Designing a minibinder against a bacterial DNA primase

A phenylalanine sits in a loop between two cysteines, with a tryptophan and several charged side chains on nearby strands. This is the site on our target, a DNA primase (possibly just one domain) from an unclassified Candidatus Hydrogenedentes bacterium. All structures and outcomes here are computed, and none is measured.

Target sequence: MIAPKKRRPNGRHQNRLTSNSLPQRVLNVKTSLPAILFYVEELPGMVLRRESGWHDGGLCPFHDDQHAGSFKINLDTGAFRCFSCGAAGGDIIAFYRLRYCTDFMTALSDLEGRAGIWR

Starting binder, a helical 63-residue design: YLTKKEEAKAFIRDLIRYKRKKDGPKSAKEILEENQEMLDEAAEDFGDVEAFREALEEVIEEE

The predicted pose of the binder on its target:
């Protein structure tokens, strides 16, 4: 008996998770890629000292920052703000858009890839 | 694990500390007034505008 190379493990289709509405896709990304994990990777100079709330973000990635202290992130929500250059946003999608100069749909798609969400 | 008001106070104190380091001595009230638009935006991102307003008032009274 020759088995196909492409075989579903239990006979279920998994693509239903990727056909969600736009609000559900946003929720899935934020649930699957918590802000703390996102920022640990995105801000390699940041020293993690707590697990929740507002936290130093290290050097601001949005201007030529020489000294830490101006860039803050929220480990629960993903919000960010620089006291020096004014870069700010309300979640990791906004951060990604500003950091990599992408539109919302591109940022969402890229972050789904990082989170391992199959579309 | 902080309450929403305590988190807001920490954020506001960090702003004040940064601005004093950058711009020299200023009162907390002066700094917060000069940065009111940014603080209004931060309060909305914070998700609890009333707790943020209470935090602002308390930081001013402590300073």
């Amino acid at each position: 008996m020759i088995a196909p190379k492409k075989r579903r493990p239990n006979g279920r289709h998994q693509n239903r998770l990727t056909s969600n509405s736009l609000p559900q896709r946003v929720l899935n990304v934020k649930t699957s890629l918590p802000a703390i994990l996102f920022y640990v990777e995105e801000l390699p100079g940041m020293v993690l000292r707590r697990e929740s709330g507002w936290h130093d973000g290290g050097l601001c990635p949005f201007h030529d920052d020489q000294h830490a202290g101006s860039f803050k992130i929220n480990l629960d929500t993903g919000a960010f703000r620089c006291f020096s250059c004014g870069a700010a946003g309300g979640d990791i999608i906004a951060f990604y858009r500003l950091r990599y100069c992408t539109d919302f749909m591109t940022a969402l798609s890229d972050l789904e890839g990082r989170a391992g969400i199959w579309r | 694990y902080l309450t929403k008001k305590e988190e807001a106070k920490a954020f506001i104190r960090d702003l004040i500390r940064y601005k004093r380091k950058k711009d020299g001595p200023k009162s907390a009230k002066e700094i917060l007034e000069e940065n009111q638009e940014m603080l209004d935006e931060a309060a909305e991102d914070f998700g609890d505008v009333e707790a943020f307003r209470e935090a602002l008032e308390e930081v001013i009274e402590e300073e």

Each variant is made from the best design so far, the incumbent, and compared with it. Changes always refer to the binder.

We begin with p.Glu7Ser/p.Phe11Met/p.Tyr18Met/p.Met38Leu. On helix 1, Glu7 lies near the target's like-charged Asp76, Phe11 rests on its Trp54 and Phe83, and Tyr18 covers its Gly69, Ser70 and Phe83. Met38, on helix 2, meets target Arg81 and Phe83. The set is predicted to be unfavorable for binding. No reliable pose emerges, so losing aromatic surface is only a possible explanation.

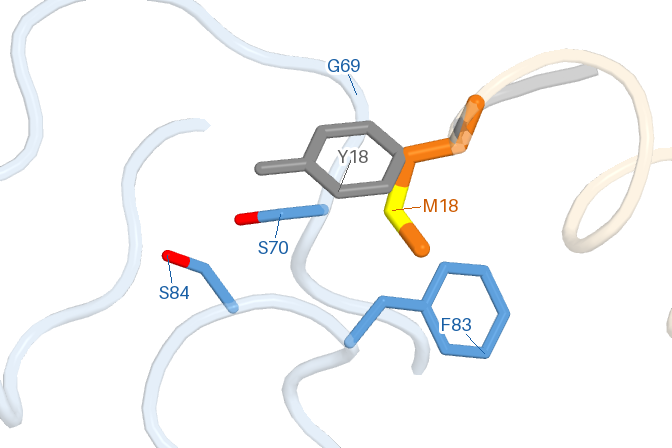
The p.Tyr18Met change overlaid on the earlier pose near target Gly69, Ser70, Phe83 and Ser84, with the old side chain gray, the new one orange and target residues blue. The close-ups each come from a single predicted structure, whose polar contacts are dashed; the text follows the consensus of the predictions, so the two can differ.

Next, p.Phe11Met alone replaces the ring lying against target Trp54 and Phe83. In its presence, predicted binding appears unaffected, and the incumbent stays. The placement is uncertain, but a flexible hydrophobic chain seems an adequate substitute for the ring.

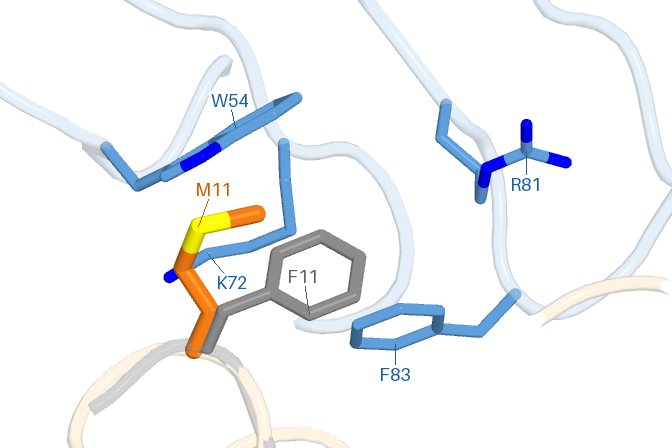
The p.Phe11Met change on the earlier pose, with target Trp54, Lys72, Arg81 and Phe83.

With p.Glu7Arg, the charge near target Asp76 is reversed. This variant is expected to bind less tightly than the incumbent. An arginine could in principle pair with the aspartate, but no dependable pose shows it doing so. Repulsion there is probably not the main limitation.

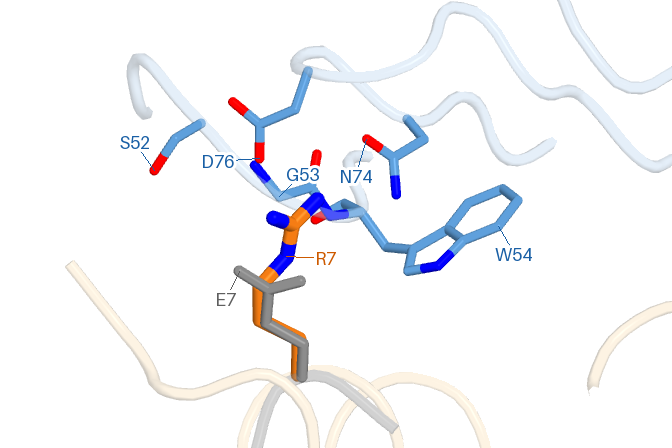
The p.Glu7Arg change on the earlier pose, near target Trp54, Asn74 and Asp76.

The p.Glu7Leu change makes that same neighbor of target Asp76 hydrophobic. The binder likely ranks below the incumbent in predicted binding. Again the pose is unresolved, though simply removing the charge is apparently not enough.

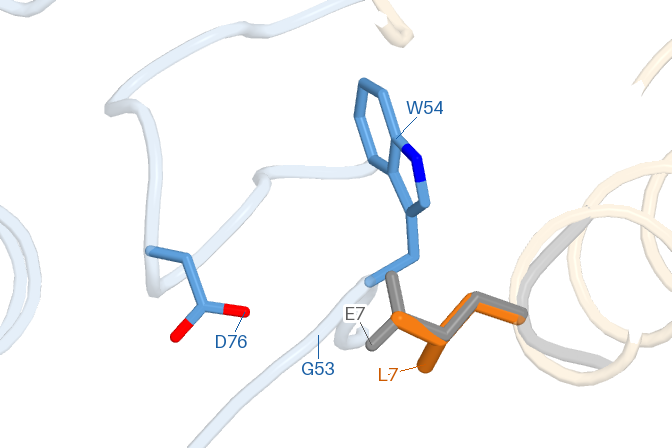
The p.Glu7Leu change on the earlier pose, beside target Gly53, Trp54 and Asp76.

Now take p.Ala10Glu/p.Phe11Met/p.Gln36Arg/p.Asp45Glu. Ala10 and Gln36 have no consistent target contact, Phe11 sits on target Trp54 and Phe83, and Asp45 forms a salt bridge with target Arg81. Predicted binding is greatly improved, and this becomes the incumbent.

The binder shifts. Glu10 pairs with target Arg50, Met11 reaches Lys72 as well as Trp54 and Phe83, and Glu45 keeps the Arg81 bridge, while Arg36 makes no lasting contact. Binder Tyr18 leaves Phe83 to lie against the target's His67 and Asp65, hydrogen bonding to the latter, and Glu7 moves away from Asp76. Better charge pairing plausibly helps, but no single change can claim the gain.

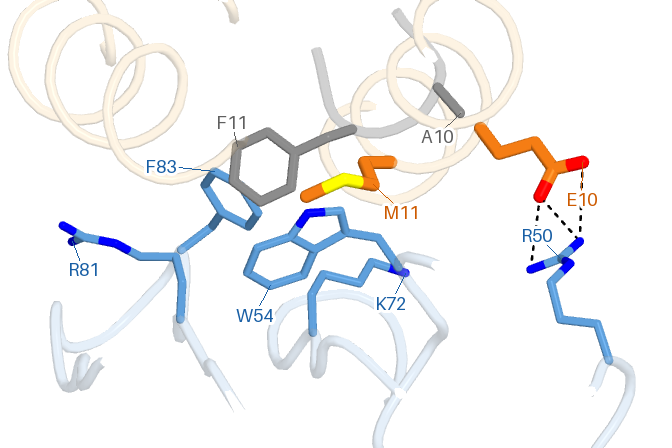
The p.Phe11Met and p.Ala10Glu changes, with target Arg50, Trp54, Lys72 and Phe83.

In this pose binder Glu7 only grazes target Gly53 and Trp54, and p.Glu7Gln turns its carboxylate into an amide. Computed affinity climbs sharply, making this the incumbent. Gln7 hydrogen bonds to the backbone of Trp54, and the backbone of binder Phe46 gains a hydrogen bond to that tryptophan too. A neutral amide can both donate and accept, which may suit this backbone in a way that glutamate, leucine and arginine do not, although the last two were tried before the shift.

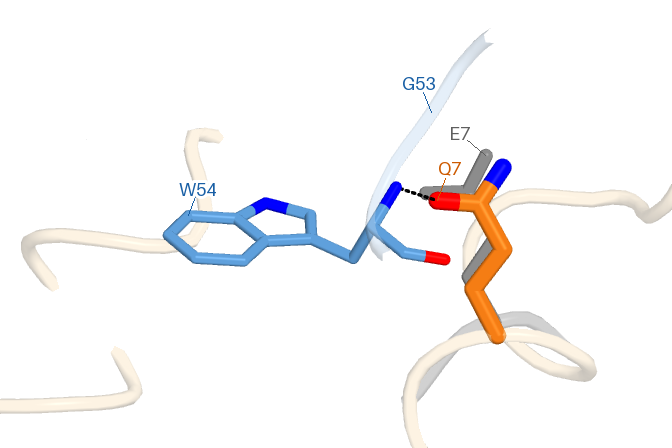
The p.Glu7Gln change beside target Gly53 and Trp54.

The p.Leu15Ile change alters a helix 1 side chain that leans on target Phe83. It is predicted to be strongly unfavorable for binding. Ile15 still meets Phe83, and binder Lys19 gains a hydrogen bond to that residue's backbone, but Leu2 loses its packing on target Arg50 and Asp14 its packing on target Lys72. Branching right next to the backbone may nudge the helix, letting a small swap disturb distant contacts.

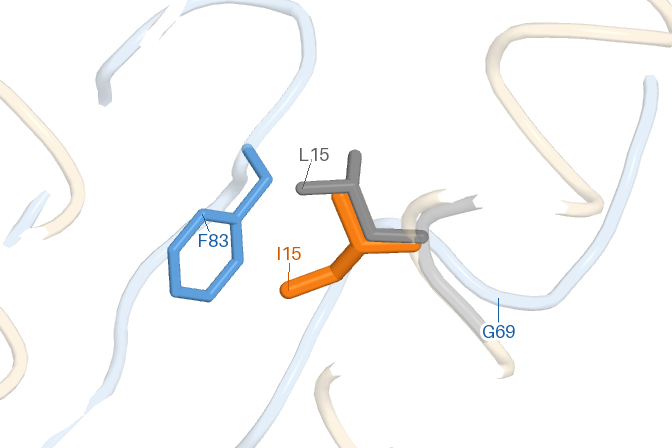
The p.Leu15Ile change with target Gly69 and Phe83.

Consider p.Asp14Glu/p.Tyr18Gly/p.Lys22Arg/p.Asn35Leu. Binder Asp14 bridges to target Lys72 and touches Gly69, despite nearby Asp56. Tyr18 spreads over the target's Asp65, His67, Gly69, Ser70 and Ser84, hydrogen bonding to Asp65 and Ser84. Lys22 also bonds to Ser84, and Asn35 skims Phe83. With these changes, modelled binding appears greatly diminished, and no trustworthy pose remains. Glycine is the natural suspect, since it removes the whole ring and tends to weaken helices, but it is not tested alone.

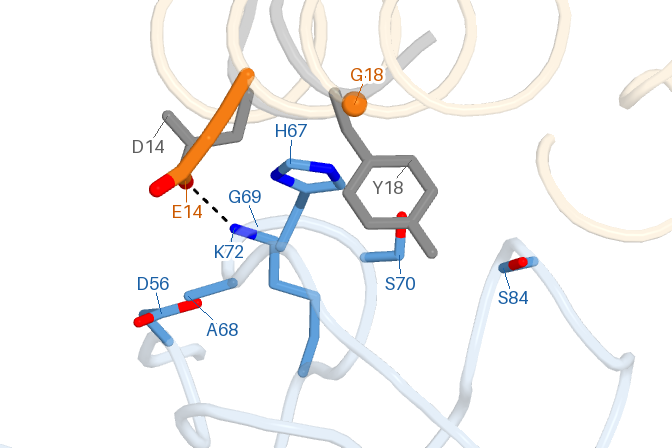
The p.Tyr18Gly and p.Asp14Glu changes near target Asp56, His67, Gly69, Lys72 and Ser84.

In p.Leu2Arg/p.Lys21Ile/p.Ala42Val/p.Glu45Val, the outgoing residues all touch the target: Leu2, in the N-terminal loop, at Arg50, Lys21 at His67, Ala42 at Phe83, and Glu45 through its bridge to Arg81. The variant is expected to bind far less tightly than the incumbent.

Arg2 hydrogen bonds to the backbone of target Ser52 and Trp54 but puts positive charge against Arg50. Ile21 keeps His67, Val42 meets Arg81 and Phe83, and Val45 merely brushes Trp54. Binder Tyr18 stops packing on Asp65, and Lys22 loses its bond to Ser84. The repulsion and the missing salt bridge may well outweigh the new contacts.

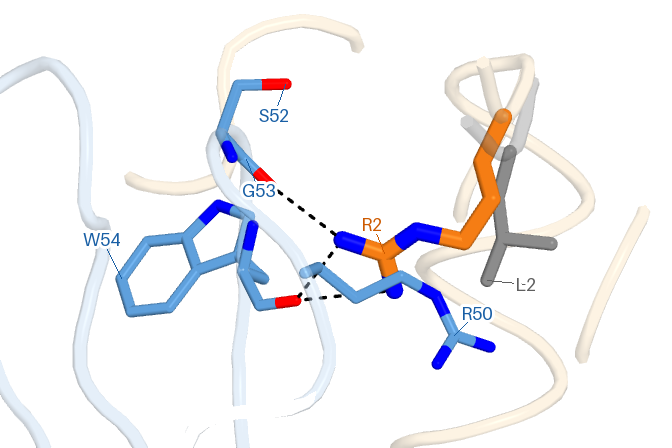
The p.Leu2Arg change with target Arg50, Ser52, Gly53 and Trp54.

On helix 3, p.Arg53Tyr replaces a residue with no regular target contact. The binder likely ranks alongside the incumbent in predicted binding, and the change is not kept. The tyrosine finds no partner either, presumably because it lies outside the interface.

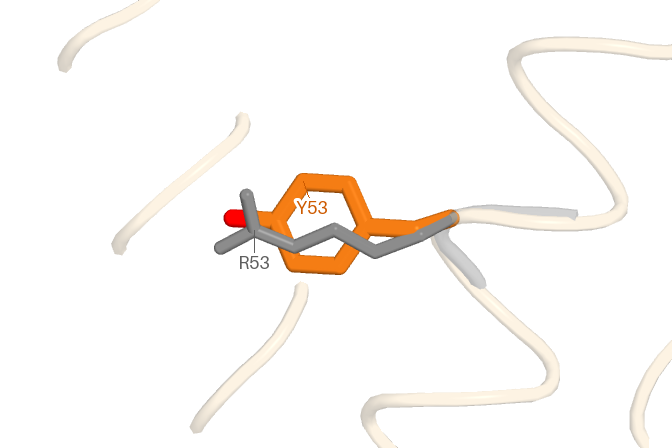
The p.Arg53Tyr change, with no target residue near enough to draw.

Then comes p.Tyr1Gln/p.Lys5Leu/p.Leu15Phe/p.Ile16Val. Of the old residues, only Leu15 consistently touches the target, at Phe83. Predicted binding is improved, and the whole set passes into the incumbent.

Phe15 sits against Phe83, Gln1 just reaches target Ser52, and Leu5 and Val16 remain without steady partners. Binder Met38 gives up its contact with target Arg81. Ring-to-ring packing is an attractive explanation, and phenylalanine, like leucine, lacks isoleucine's early branch. Still, the other changes may contribute.

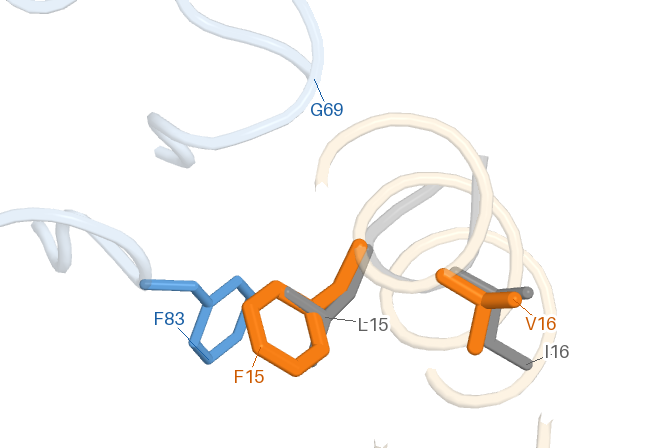
The p.Leu15Phe and p.Ile16Val changes, with target Gly69 and Phe83.

The set p.Glu10Ile/p.Met11Glu/p.Asp14Glu/p.Phe46Tyr involves the bridges from Glu10 to target Arg50 and from Asp14 to target Lys72. Met11 lies among the target's Trp54, Lys72 and Phe83, and Phe46 rests on Trp54. Computed affinity drops steeply, with no credible pose. Putting a carboxylate between aromatic rings while giving up the Arg50 pairing is probably costly, though the individual effects cannot be separated.

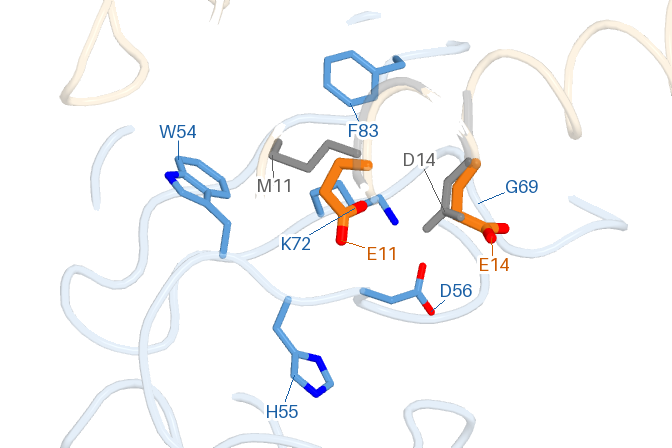
The p.Met11Glu and p.Asp14Glu changes on the earlier pose, near target Trp54, Asp56, Lys72 and Phe83.

With p.Gln7Leu/p.Glu10Gln/p.Asp14Gln/p.Glu41Tyr, we alter the glutamine bonded to the backbone of target Trp54 and the acids paired with target Arg50, Lys72 and Arg81, respectively. This is predicted to be very unfavorable for binding. The model cannot settle on a pose. Neutral side chains cannot form salt bridges, and leucine's cannot hydrogen bond, so much of the polar anchoring is presumably gone.

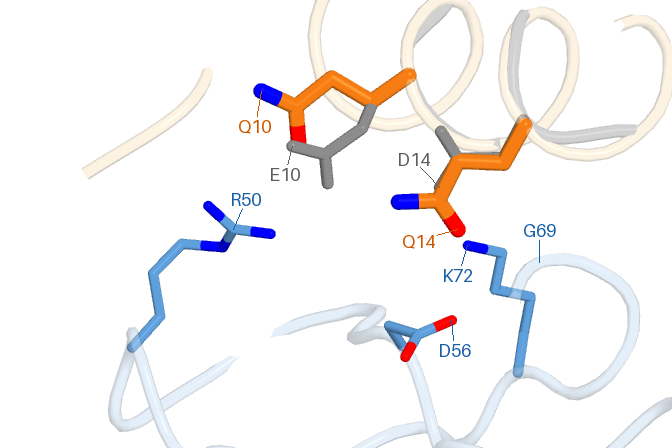
The p.Asp14Gln and p.Glu10Gln changes on the earlier pose, with target Arg50, Asp56, Gly69 and Lys72.

Next is p.Gln1Leu/p.Gln7Met/p.Met38Leu/p.Phe46Tyr. Binder Gln1 lightly touches target Ser52, Gln7 and the Phe46 backbone hydrogen bond to target Trp54, the Phe46 ring lies against it, and Met38 contacts target Phe83. Modelled binding appears much diminished, and the placement is unreliable. Methionine is about as long as glutamine but lacks its amide, which fits a need for hydrogen bonding at position 7. The changes at 38 and 46 could also matter.

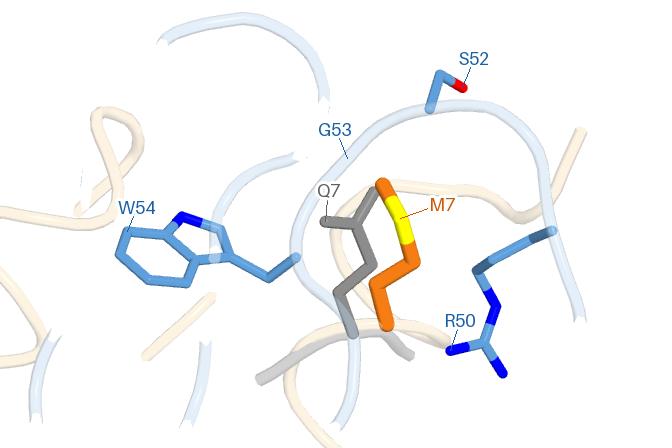
The p.Gln7Met change near target Arg50, Ser52, Gly53 and Trp54.

In p.Lys4Pro/p.Arg17Lys/p.Arg53Tyr/p.Ile60Val, two residues on helix 1 and two on helix 3 are replaced, none in sustained contact with the target. The variant is expected to bind about as well as the incumbent, which stays. The replacements make no steady contacts either. Proline may be tolerated because it falls at the start of its helix, where a backbone NH is least needed.

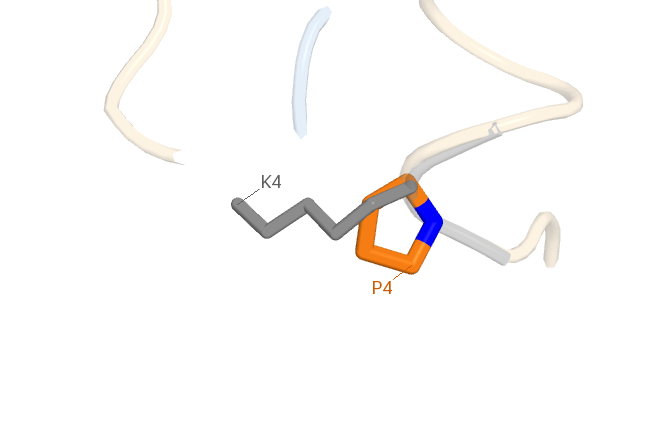
The p.Lys4Pro change, with no target residue within drawing range.

Now consider p.Leu2Glu/p.Met11Val/p.Tyr18Asn/p.Glu41Trp. Leu2 lies on target Arg50, Met11 on Trp54, Lys72 and Phe83, and Glu41 pairs with Arg81. Tyr18 covers the target's loops, hydrogen bonding to His63, Asp65 and Ser84. The binder likely ranks far below the incumbent in predicted binding, and no convincing pose is found. Valine and asparagine are probably too short to stand in for their predecessors, and tryptophan cannot supply the charge Glu41 offers.

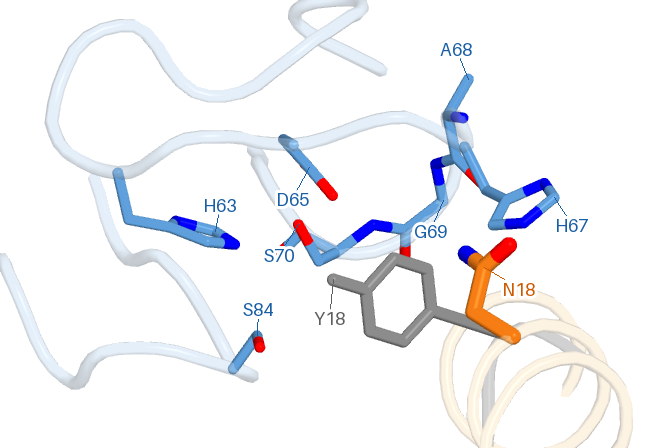
The p.Tyr18Asn change on the earlier pose, with target His63, Asp65, His67 and Ser84.

The best design overall is therefore the one completed by p.Tyr1Gln/p.Lys5Leu/p.Leu15Phe/p.Ile16Val, which also carries p.Glu7Gln/p.Ala10Glu/p.Phe11Met/p.Gln36Arg/p.Asp45Glu. It has a confidently modelled interface and is predicted to bind far better than the start.

Its sequence: QLTKLEQAKEMIRDFVRYKRKKDGPKSAKEILEENREMLDEAAEEFGDVEAFREALEEVIEEE

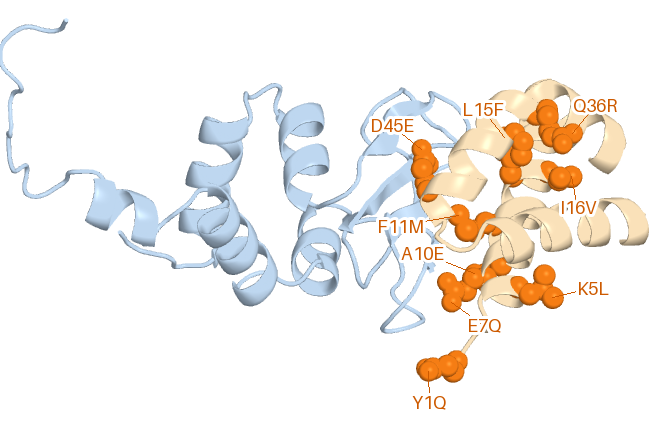
The whole final complex, with the target pale blue, the binder pale orange and side chains that differ from the start as orange spheres.

For this target, the predictions favor hydrophobic cover for its Trp54 and Phe83, supplied by binder Met11, Phe15, Met38, Ala42 and Phe46. Around that patch they favor acids facing the target's basic residues: Glu10 for Arg50, Asp14 for Lys72, and Glu41 and Glu45 for Arg81. Position 7 does best with a neutral amide that can reach the Trp54 backbone, and position 18 with a tyrosine that both packs and hydrogen bonds among target His63, Asp65, His67 and Ser84. Binder Leu2 and Lys21 add contacts at target Arg50 and His67, while the helix 3 positions tried seem indifferent.

The clearest things to avoid are isoleucine at 15 and a charged or purely hydrophobic side chain at 7. With less certainty, because the changes come in groups, the predictions also disfavor removing the acids, shrinking Tyr18, putting a charged or short residue at 11, and placing positive charge beside the target's Arg50.